The target was middle component 6 of an ABC-three component system from Lactobacillaceae, or possibly one domain of that protein.

Target sequence: MTRMRKMLLLDQNKTPQNTVYYLSAVIMGLLAHNDNLDYIELLERLEIQSKRDVNPIFFGLALNFLYLIDKIRLDERGNLHVS

The binder was a nanobody, numbered here sequentially along its chain.

Starting sequence: QVQLVESGGGLVRPGGSLRLSCAASGSVSSFVNIGWYRQAPGKQRELVARIYKDGSTSYADSVKGRFTISRDNAKNAVYLQMNSLKPEDTAVYYCNALSTRGFPTVYWGQGTQVTVSS

Folding the sequences together gives this model.
């Protein structure tokens, strides 16, 4: 069973809003000090700093939220920057 | 929706070769980047090789000179030629792509097992 299929049955004990809001704040802090990271590099740094696995669906939602409100951008190679 | 399907994995002896394929349901020339990650048991996922929209490539130091990534836009496929395989290359290999047609989206394949063993 792939990780994606199990993730579609999300843990109902956590609200996505709380997780996305928190992750968005941590992501902005990380990128303010270490921009030009790709998706996986950012996730790895986030997991190292928090000393735990990060739910990749909520991580993706946090990045998408920040992109939609123009707080982050992608360059032509797919690396992340603070806008 | 984009689907990525890997194939070509298998069991091979040290020094052997394999060619992995990643077939995409959309145009591979439209991806910002597409490439291969691998994950061995108990290890973190690592970038192996990536090809960018402009045709330039990037490789992990551990595979430079042994692996070659290529793209066939007509077949909507990306290939990883793996030569001089070593036991430490044993892992599940995942195709991965980034699209920015509309909303930025990261796609992953299901993975294909590569085992290098006597």
């Amino acid at each position: 069973m792939t990780r994606m299929r199990k993730m579609l049955l999300l843990d109902q004990n956590k609200t996505p809003q709380n997780t996305v809001y928190y992750l968005s704040a941590v992501i902005m802090g990380l990128l303010a000090h270490n921009d030009n990271l790709d998706y996986i590099e950012l996730l790895e740094r986030l997991e190292i700093q928090s000393k735990r696995d990060v739910n990749p669906i909520f991580f993706g939602l946090a990045l998408n939220f920040l992109y939609l409100i123009d707080k982050i951008r992608l360059d032509e190679r797919g690396n992340l920057h603070v806008s | 929706q984009v689907q990525l399907v890997e194939s070509g994995g298998g069991l091979v002896r040290p020094g052997g070769s394999l060619r992995l394929s990643c077939a995409a349901s959309g145009s591979v020339s439209s991806f910002v980047n597409i490439g291969w990650y691998r994950q061995a048991p108990g290890k973190q996922r690592e970038l192996v090789a990536r090809i960018y929209k402009d045709g330039s490539t990037s490789y992990a130091d551990s595979v430079k000179g042994r692996f070659t990534i290529s793209r066939d836009n007509a077949k909507n496929a990306v290939y990883l030629q793996m030569n001089s395989l070593k036991p430490e290359d044993t892992a599940v290999y995942y195709c991965n792509a980034l699209s920015t047609r509309g909303f930025p989206t990261v796609y992953w394949g299901q993975g294909t097992q590569v085992t290098v063993s006597s």

The site on the target joined helical residues, including Tyr39, Ile40, Asn64, Tyr67 and Leu68, to strand residues Leu74 and Gly78, with Asp38 and Arg77 in adjacent loops. All structures and binding changes were predicted by computation, and none was confirmed by measurement. Below, substitutions always belong to the binder, and the residues they touch belong to the target.

The first design carried Asn33→Trp + Arg101→Gly. Asn33, in CDR1, had hydrogen-bonded to the Arg77 backbone, while Arg101, in CDR3, had no lasting contact. Tighter binding was computed for the pair. The nanobody shifted, and Trp33 lay against Ile40. Covering that hydrophobic side chain may have helped, although the substitutions were not separated. Both were carried forward.

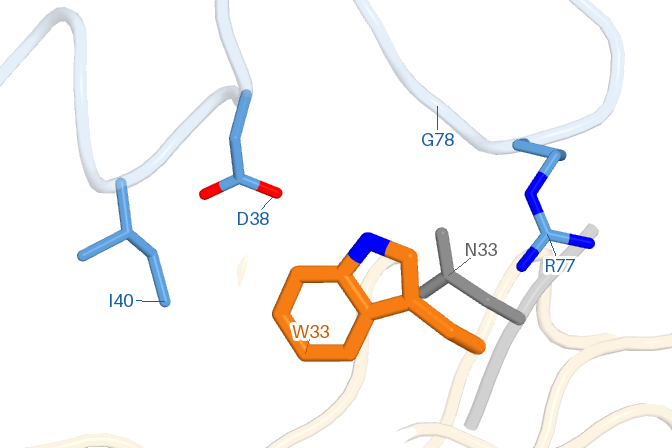
Asn33→Trp near target Asp38, Ile40, Arg77 and Gly78, with the old side chain gray, the new one orange and target residues blue. Dashes in these pictures mark polar contacts in a single prediction; the text goes by what most predictions agree on, which may be fewer bonds.

Next came Pro104→Ile in CDR3, where proline had touched Tyr39 and Leu74. Predicted binding improved. Isoleucine kept those contacts, added Leu63 and Tyr67, and made a backbone hydrogen bond to Asn64, while binder Thr100 reached Leu74. It probably filled the hydrophobic patch better, and unlike proline it has a backbone NH. This became the best design so far.

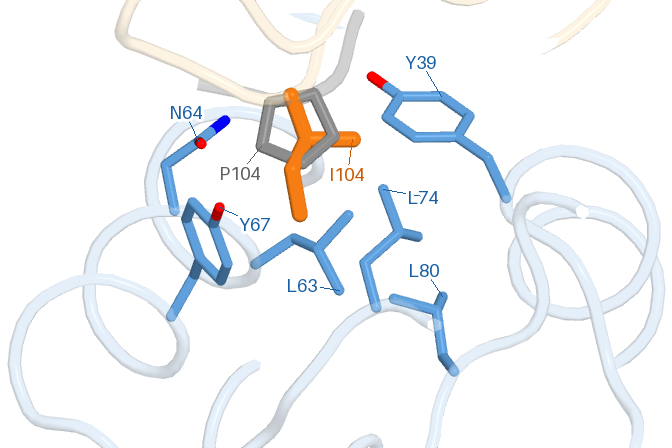
Pro104→Ile among target Tyr39, Leu63, Asn64, Tyr67 and Leu74.

Tyr52→Val + Phe103→Leu replaced a CDR2 ring resting on Arg77 and a CDR3 ring resting on Asn64 and Leu68. What this did, in the model, was leave binding about as it was. The smaller side chains kept the same partners, suggesting that neither ring was essential. The pair was not kept.

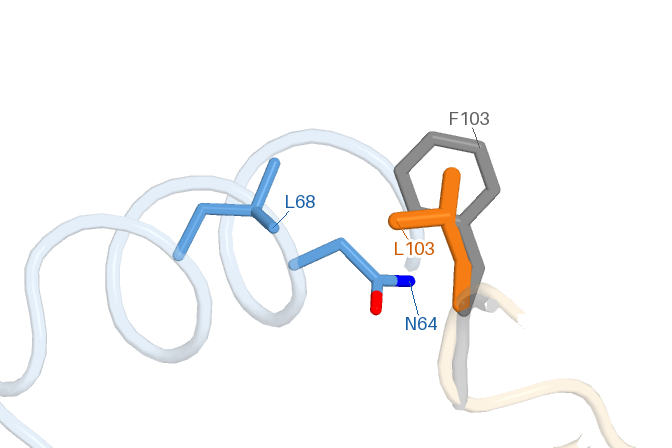
Phe103→Leu beside target Asn64 and Leu68.

In Ser56→Asp + Leu98→Thr + Gly102→Gln, the old residues had respectively hydrogen-bonded to Arg77, touched Gly78 and grazed Tyr67. Predicted binding appeared unaffected, and the set was dropped. Asp56 formed a salt bridge with Arg77, Thr98 lost contact, and Gln102 only brushed Tyr67 and Leu68. Gains and losses may have cancelled.

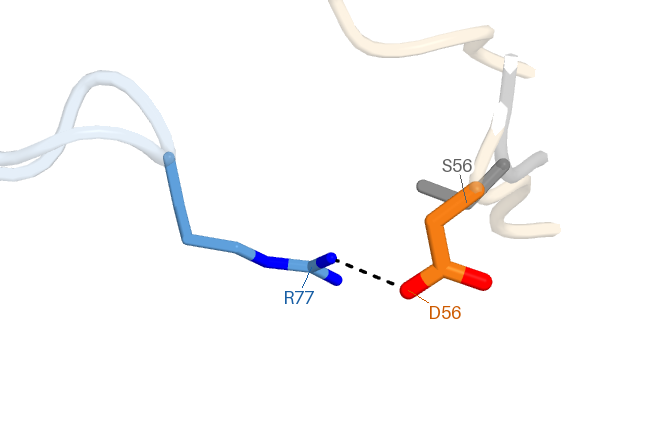
Ser56→Asp beside target Arg77.

Trp33→Asp + Arg50→Asn + Val106→Phe altered the contact with Ile40, a CDR2 salt bridge to Asp38 and a CDR3 contact with Tyr39. Carrying these, the binder was expected to attach far less firmly. Asp33 left Ile40 and Asn50 found no partner, while Phe106 still touched Tyr39 but binder Ile104 no longer did. Losing hydrophobic cover and a charge pair together was a plausible cause.

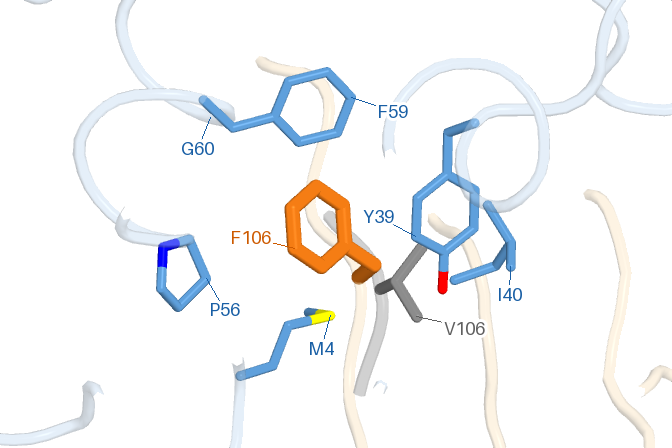
Val106→Phe near target Tyr39, Ile40 and Phe59.

Tyr52→Glu + Asp54→Trp + Asn96→Trp changed one residue resting on Arg77, one grazing it and one grazing Ile40. Much weaker binding was computed. Glu52 made a salt bridge with Arg77 and Trp54 made no contact. Trp96 reached Ile40, but binder Trp33 lost it, and binder Val32 and Ser56 lost their hold on Arg77. The new contacts apparently displaced more useful ones.

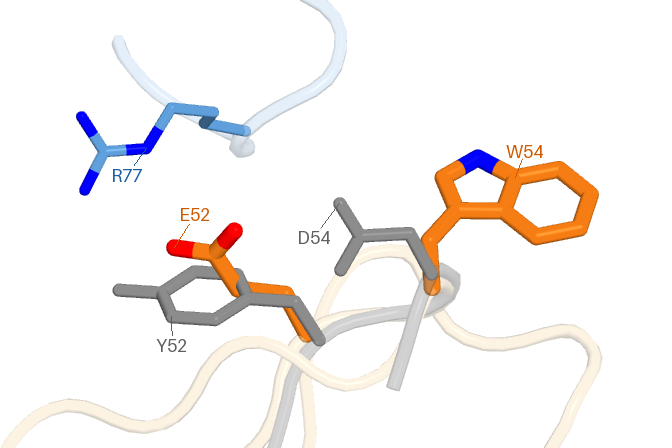
Tyr52→Glu + Asp54→Trp around target Arg77.

Val28→Ile + Phe31→Leu + Trp33→Tyr lay entirely in CDR1, where only the tryptophan of these three had steady contact, with Ile40. Modelled binding was essentially unchanged. Ile28 and Leu31 stayed clear, and Tyr33 hydrogen-bonded to Asp38, perhaps compensating for the lost Ile40 contact. The best design so far stood.

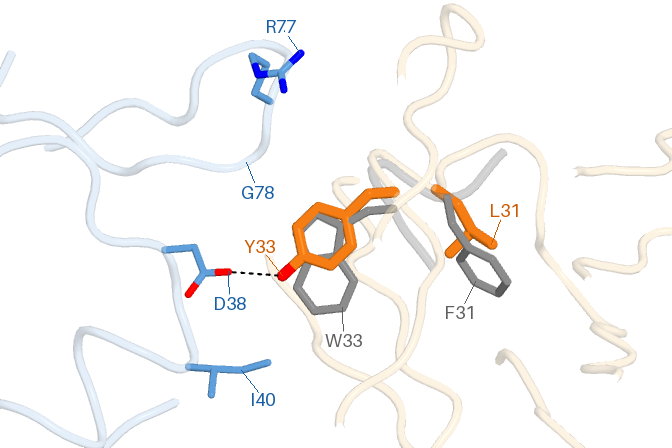
Trp33→Tyr + Phe31→Leu, with target Asp38, Ile40, Arg77 and Gly78.

Leu98→Thr + Val106→Trp replaced the residues touching Gly78 and Tyr39. The predicted effect was to reduce binding sharply. Thr98 only skimmed Leu74, and the nanobody moved. Trp106 met Tyr39 and Leu63, both of which binder Ile104 lost, and binder Trp33 left Ile40. Because Thr98 had been tolerated in an earlier combination, crowding by Trp106 was the likelier cause.

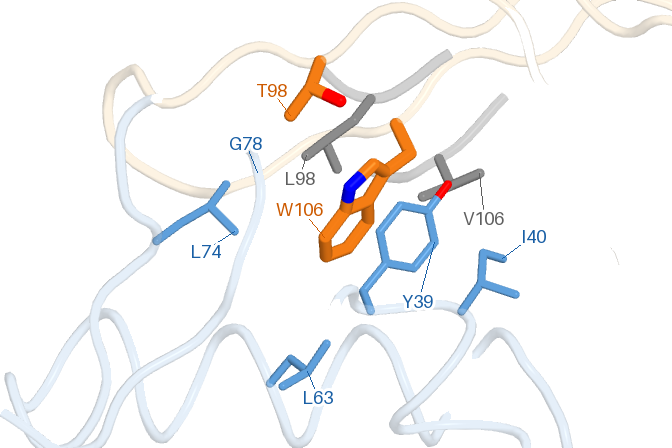
Val106→Trp + Leu98→Thr near target Tyr39, Leu63, Leu74 and Gly78.

Phe103→Thr, made alone, removed the ring beside Asn64 and Leu68. In its presence, modelled binding appeared unaffected. Threonine retained only Asn64, so the Leu68 contact seemed dispensable. The substitution was not adopted.

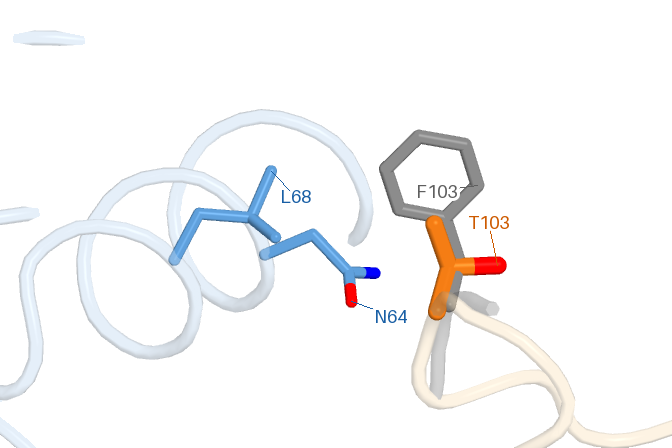
Phe103→Thr beside target Asn64 and Leu68.

Val28→Ile + Trp33→Asn + Ile104→Pro changed a noncontacting residue and restored the starting residues at the Ile40 contact and the hydrophobic patch. The binder was expected to attach much less firmly. Asn33 returned to the Arg77 backbone, and Pro104 touched only Tyr67 and Leu74, without the Asn64 hydrogen bond. This supported the earlier reading of positions 33 and 104, without apportioning the loss.

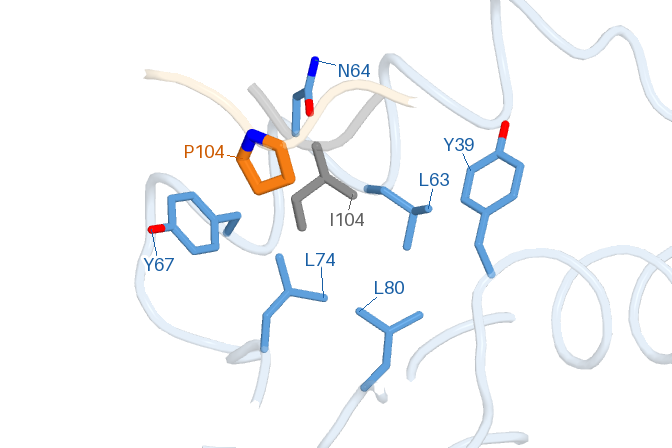
Ile104→Pro among target Tyr39, Leu63, Asn64, Tyr67 and Leu74.

Leu98→Phe + Phe103→Ser + Ile104→Tyr reworked the CDR3 contacts with Gly78, with Asn64 and Leu68, and with the hydrophobic patch. Computed binding was about the same, and the set was not kept. Phe98 spanned Tyr39, Leu74 and Gly78, while Ser103 hardly reached the target. Tyr104 held Tyr39, Leu63 and Leu74 but lost Tyr67 and the hydrogen bond. Broader contact at 98 may have offset those losses.

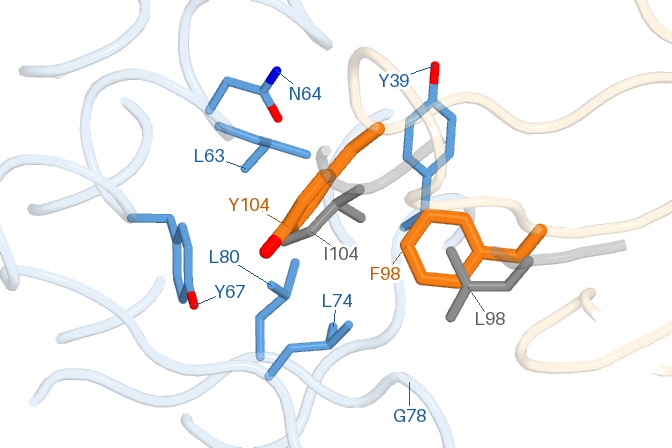
Ile104→Tyr + Leu98→Phe near target Tyr39, Leu63, Leu74 and Gly78.

Val32→Glu + Asp54→Tyr + Ser56→Ile replaced residues that had respectively leaned on, grazed and hydrogen-bonded to Arg77. Predicted binding was greatly reduced. Glu32 and Tyr54 made no lasting contact, and Ile56, which has no hydroxyl, only brushed the arginine. Loosening the grip on Arg77 probably mattered, and the added negative charge found no partner.

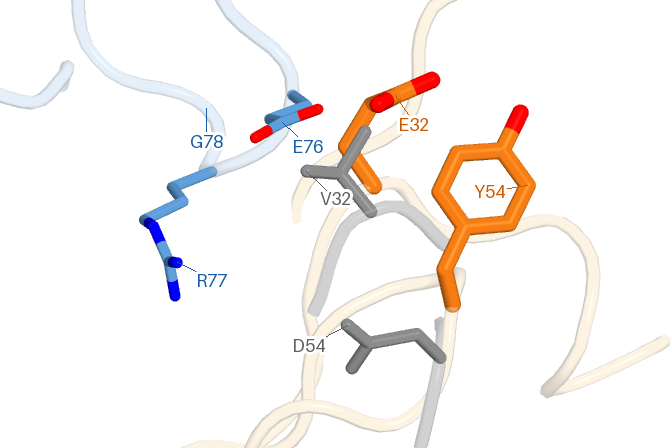
Val32→Glu + Asp54→Tyr near target Glu76, Arg77 and Gly78.

Leu98→Gln + Ile104→Gly + Val106→Arg changed the CDR3 residues covering Gly78, the hydrophobic patch and Tyr39. In the model, this weakened binding severely. No reliable arrangement of the complex emerged, so contacts could not explain the result, though stripping hydrophobic side chains from this face was a reasonable suspect.

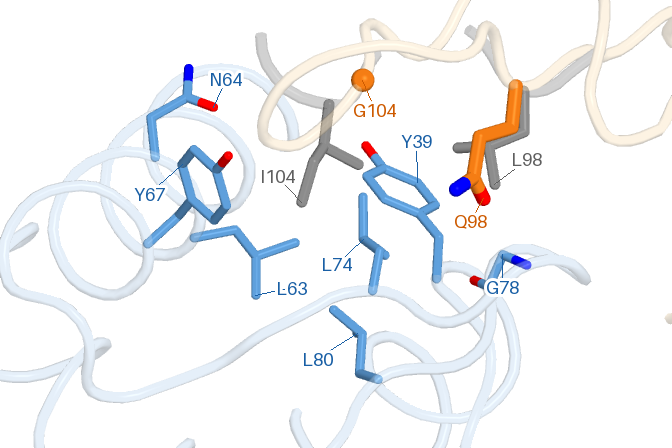
Ile104→Gly + Leu98→Gln, with target Tyr39, Tyr67, Leu74 and Gly78.

Arg50→Tyr changed only the residue that formed the salt bridge with Asp38. Predicted binding appeared greatly diminished. Tyr50 had no steady partner, binder Trp33 left Ile40, and binder Leu98 left Gly78. A new salt bridge from binder Arg45 to Glu44 did not compensate. This single substitution gave the clearest evidence for Arg50, whose charge pair probably also positioned its neighbours.

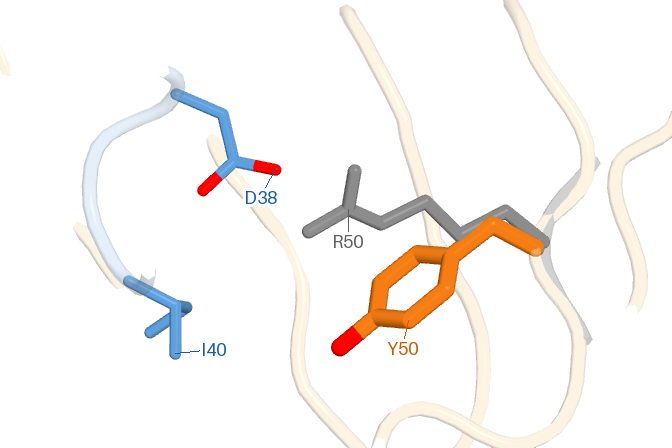
Arg50→Tyr near target Asp38 and Ile40.

Ser56→Gly + Ile104→Gly removed the side chains that had hydrogen-bonded to Arg77 and filled the hydrophobic patch. The binder was expected to hold far less firmly. It shifted, with the glycines only skimming Arg77 and Tyr39, although binder Asp54 gained a salt bridge to Arg77. Emptying the patch likely contributed, as may the lost hydrogen bonds.

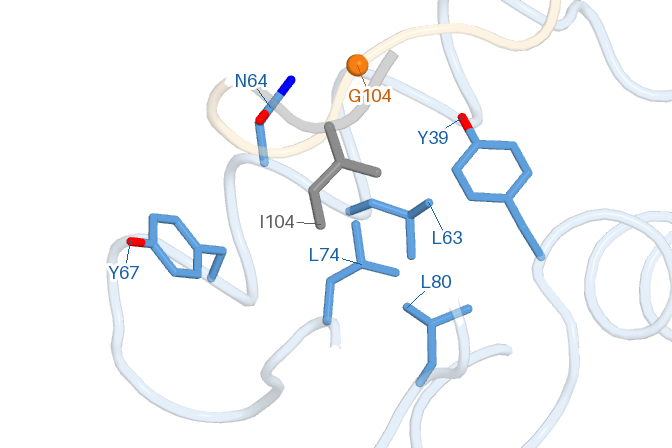
Ile104→Gly among target Tyr39, Leu63, Asn64, Tyr67 and Leu74.

Val32→Asp + Ile104→Phe + Val106→Tyr altered the contacts with Arg77, the hydrophobic patch and Tyr39. Far weaker binding was computed. The complex could not be placed with confidence, leaving the cause open. Tyrosine had been tolerated at 104 in another combination, so a ring there was not by itself a convincing explanation.

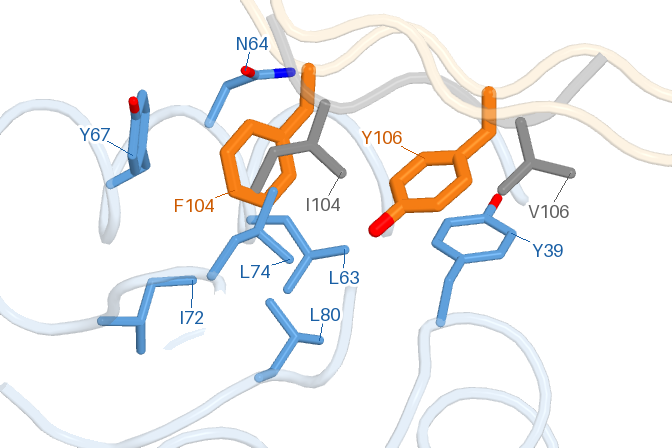
Ile104→Phe + Val106→Tyr, with target Tyr39, Leu63, Tyr67 and Leu74.

Thr57→Ile + Phe103→Thr + Val106→Pro changed a noncontacting CDR2 residue, the ring beside Asn64 and Leu68, and the valine on Tyr39. Predicted binding improved, and all three were kept. Ile57 remained clear, Thr103 touched Asn64 and Pro106 stayed on Tyr39. Binder Trp33 added Asp38 and Gly78, while binder Leu98 moved from Gly78 to Tyr39. Proline may have steadied CDR3, but it was never tested alone, and Thr103 by itself had made little difference.

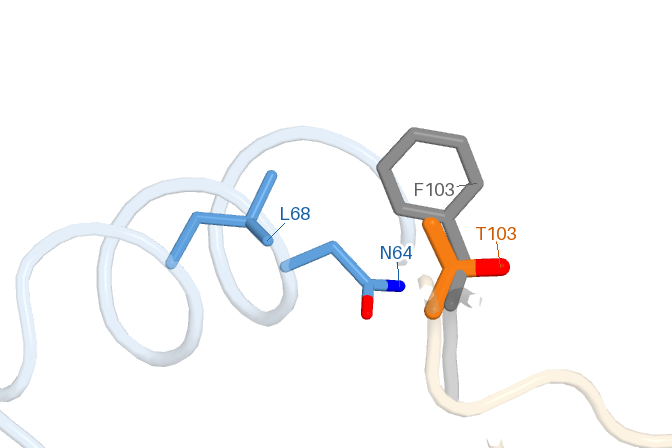
Phe103→Thr with target Asn64 and Leu68.

That design was the best overall, with a confidently modelled interface and far better predicted binding than the start. It carried Asn33→Trp + Thr57→Ile + Arg101→Gly + Phe103→Thr + Pro104→Ile + Val106→Pro.

Final sequence: QVQLVESGGGLVRPGGSLRLSCAASGSVSSFVWIGWYRQAPGKQRELVARIYKDGSISYADSVKGRFTISRDNAKNAVYLQMNSLKPEDTAVYYCNALSTGGTITPYWGQGTQVTVSS

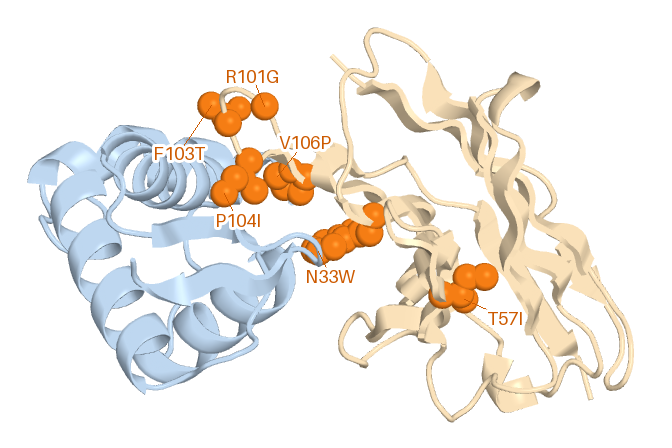
The final complex, with the target pale blue, the binder pale orange and side chains differing from the start as orange spheres.

The predictions favored two features most clearly, since single substitutions isolated them: binder Arg50 paired with target Asp38, and binder Ile104 lying against target Tyr39, Tyr67 and Leu74 with a backbone hydrogen bond to Asn64. They also favored an aromatic residue at binder position 33 near target Asp38 and Ile40, which framework Tyr37 and Trp108 helped to cover, and compact valine or proline at binder position 106. Target Arg77 was well served by binder Val32, Tyr52 and a hydrogen-bonding residue at 56, and designs adding salt bridges to it showed no predicted gain. Binder positions 98 and 103 accepted varied side chains. The predictions argued against losing Arg50 or putting proline at 104 and, less certainly because other substitutions accompanied them, against glycine at 104, acidic residues at 32 or 33, and bulky residues at 106.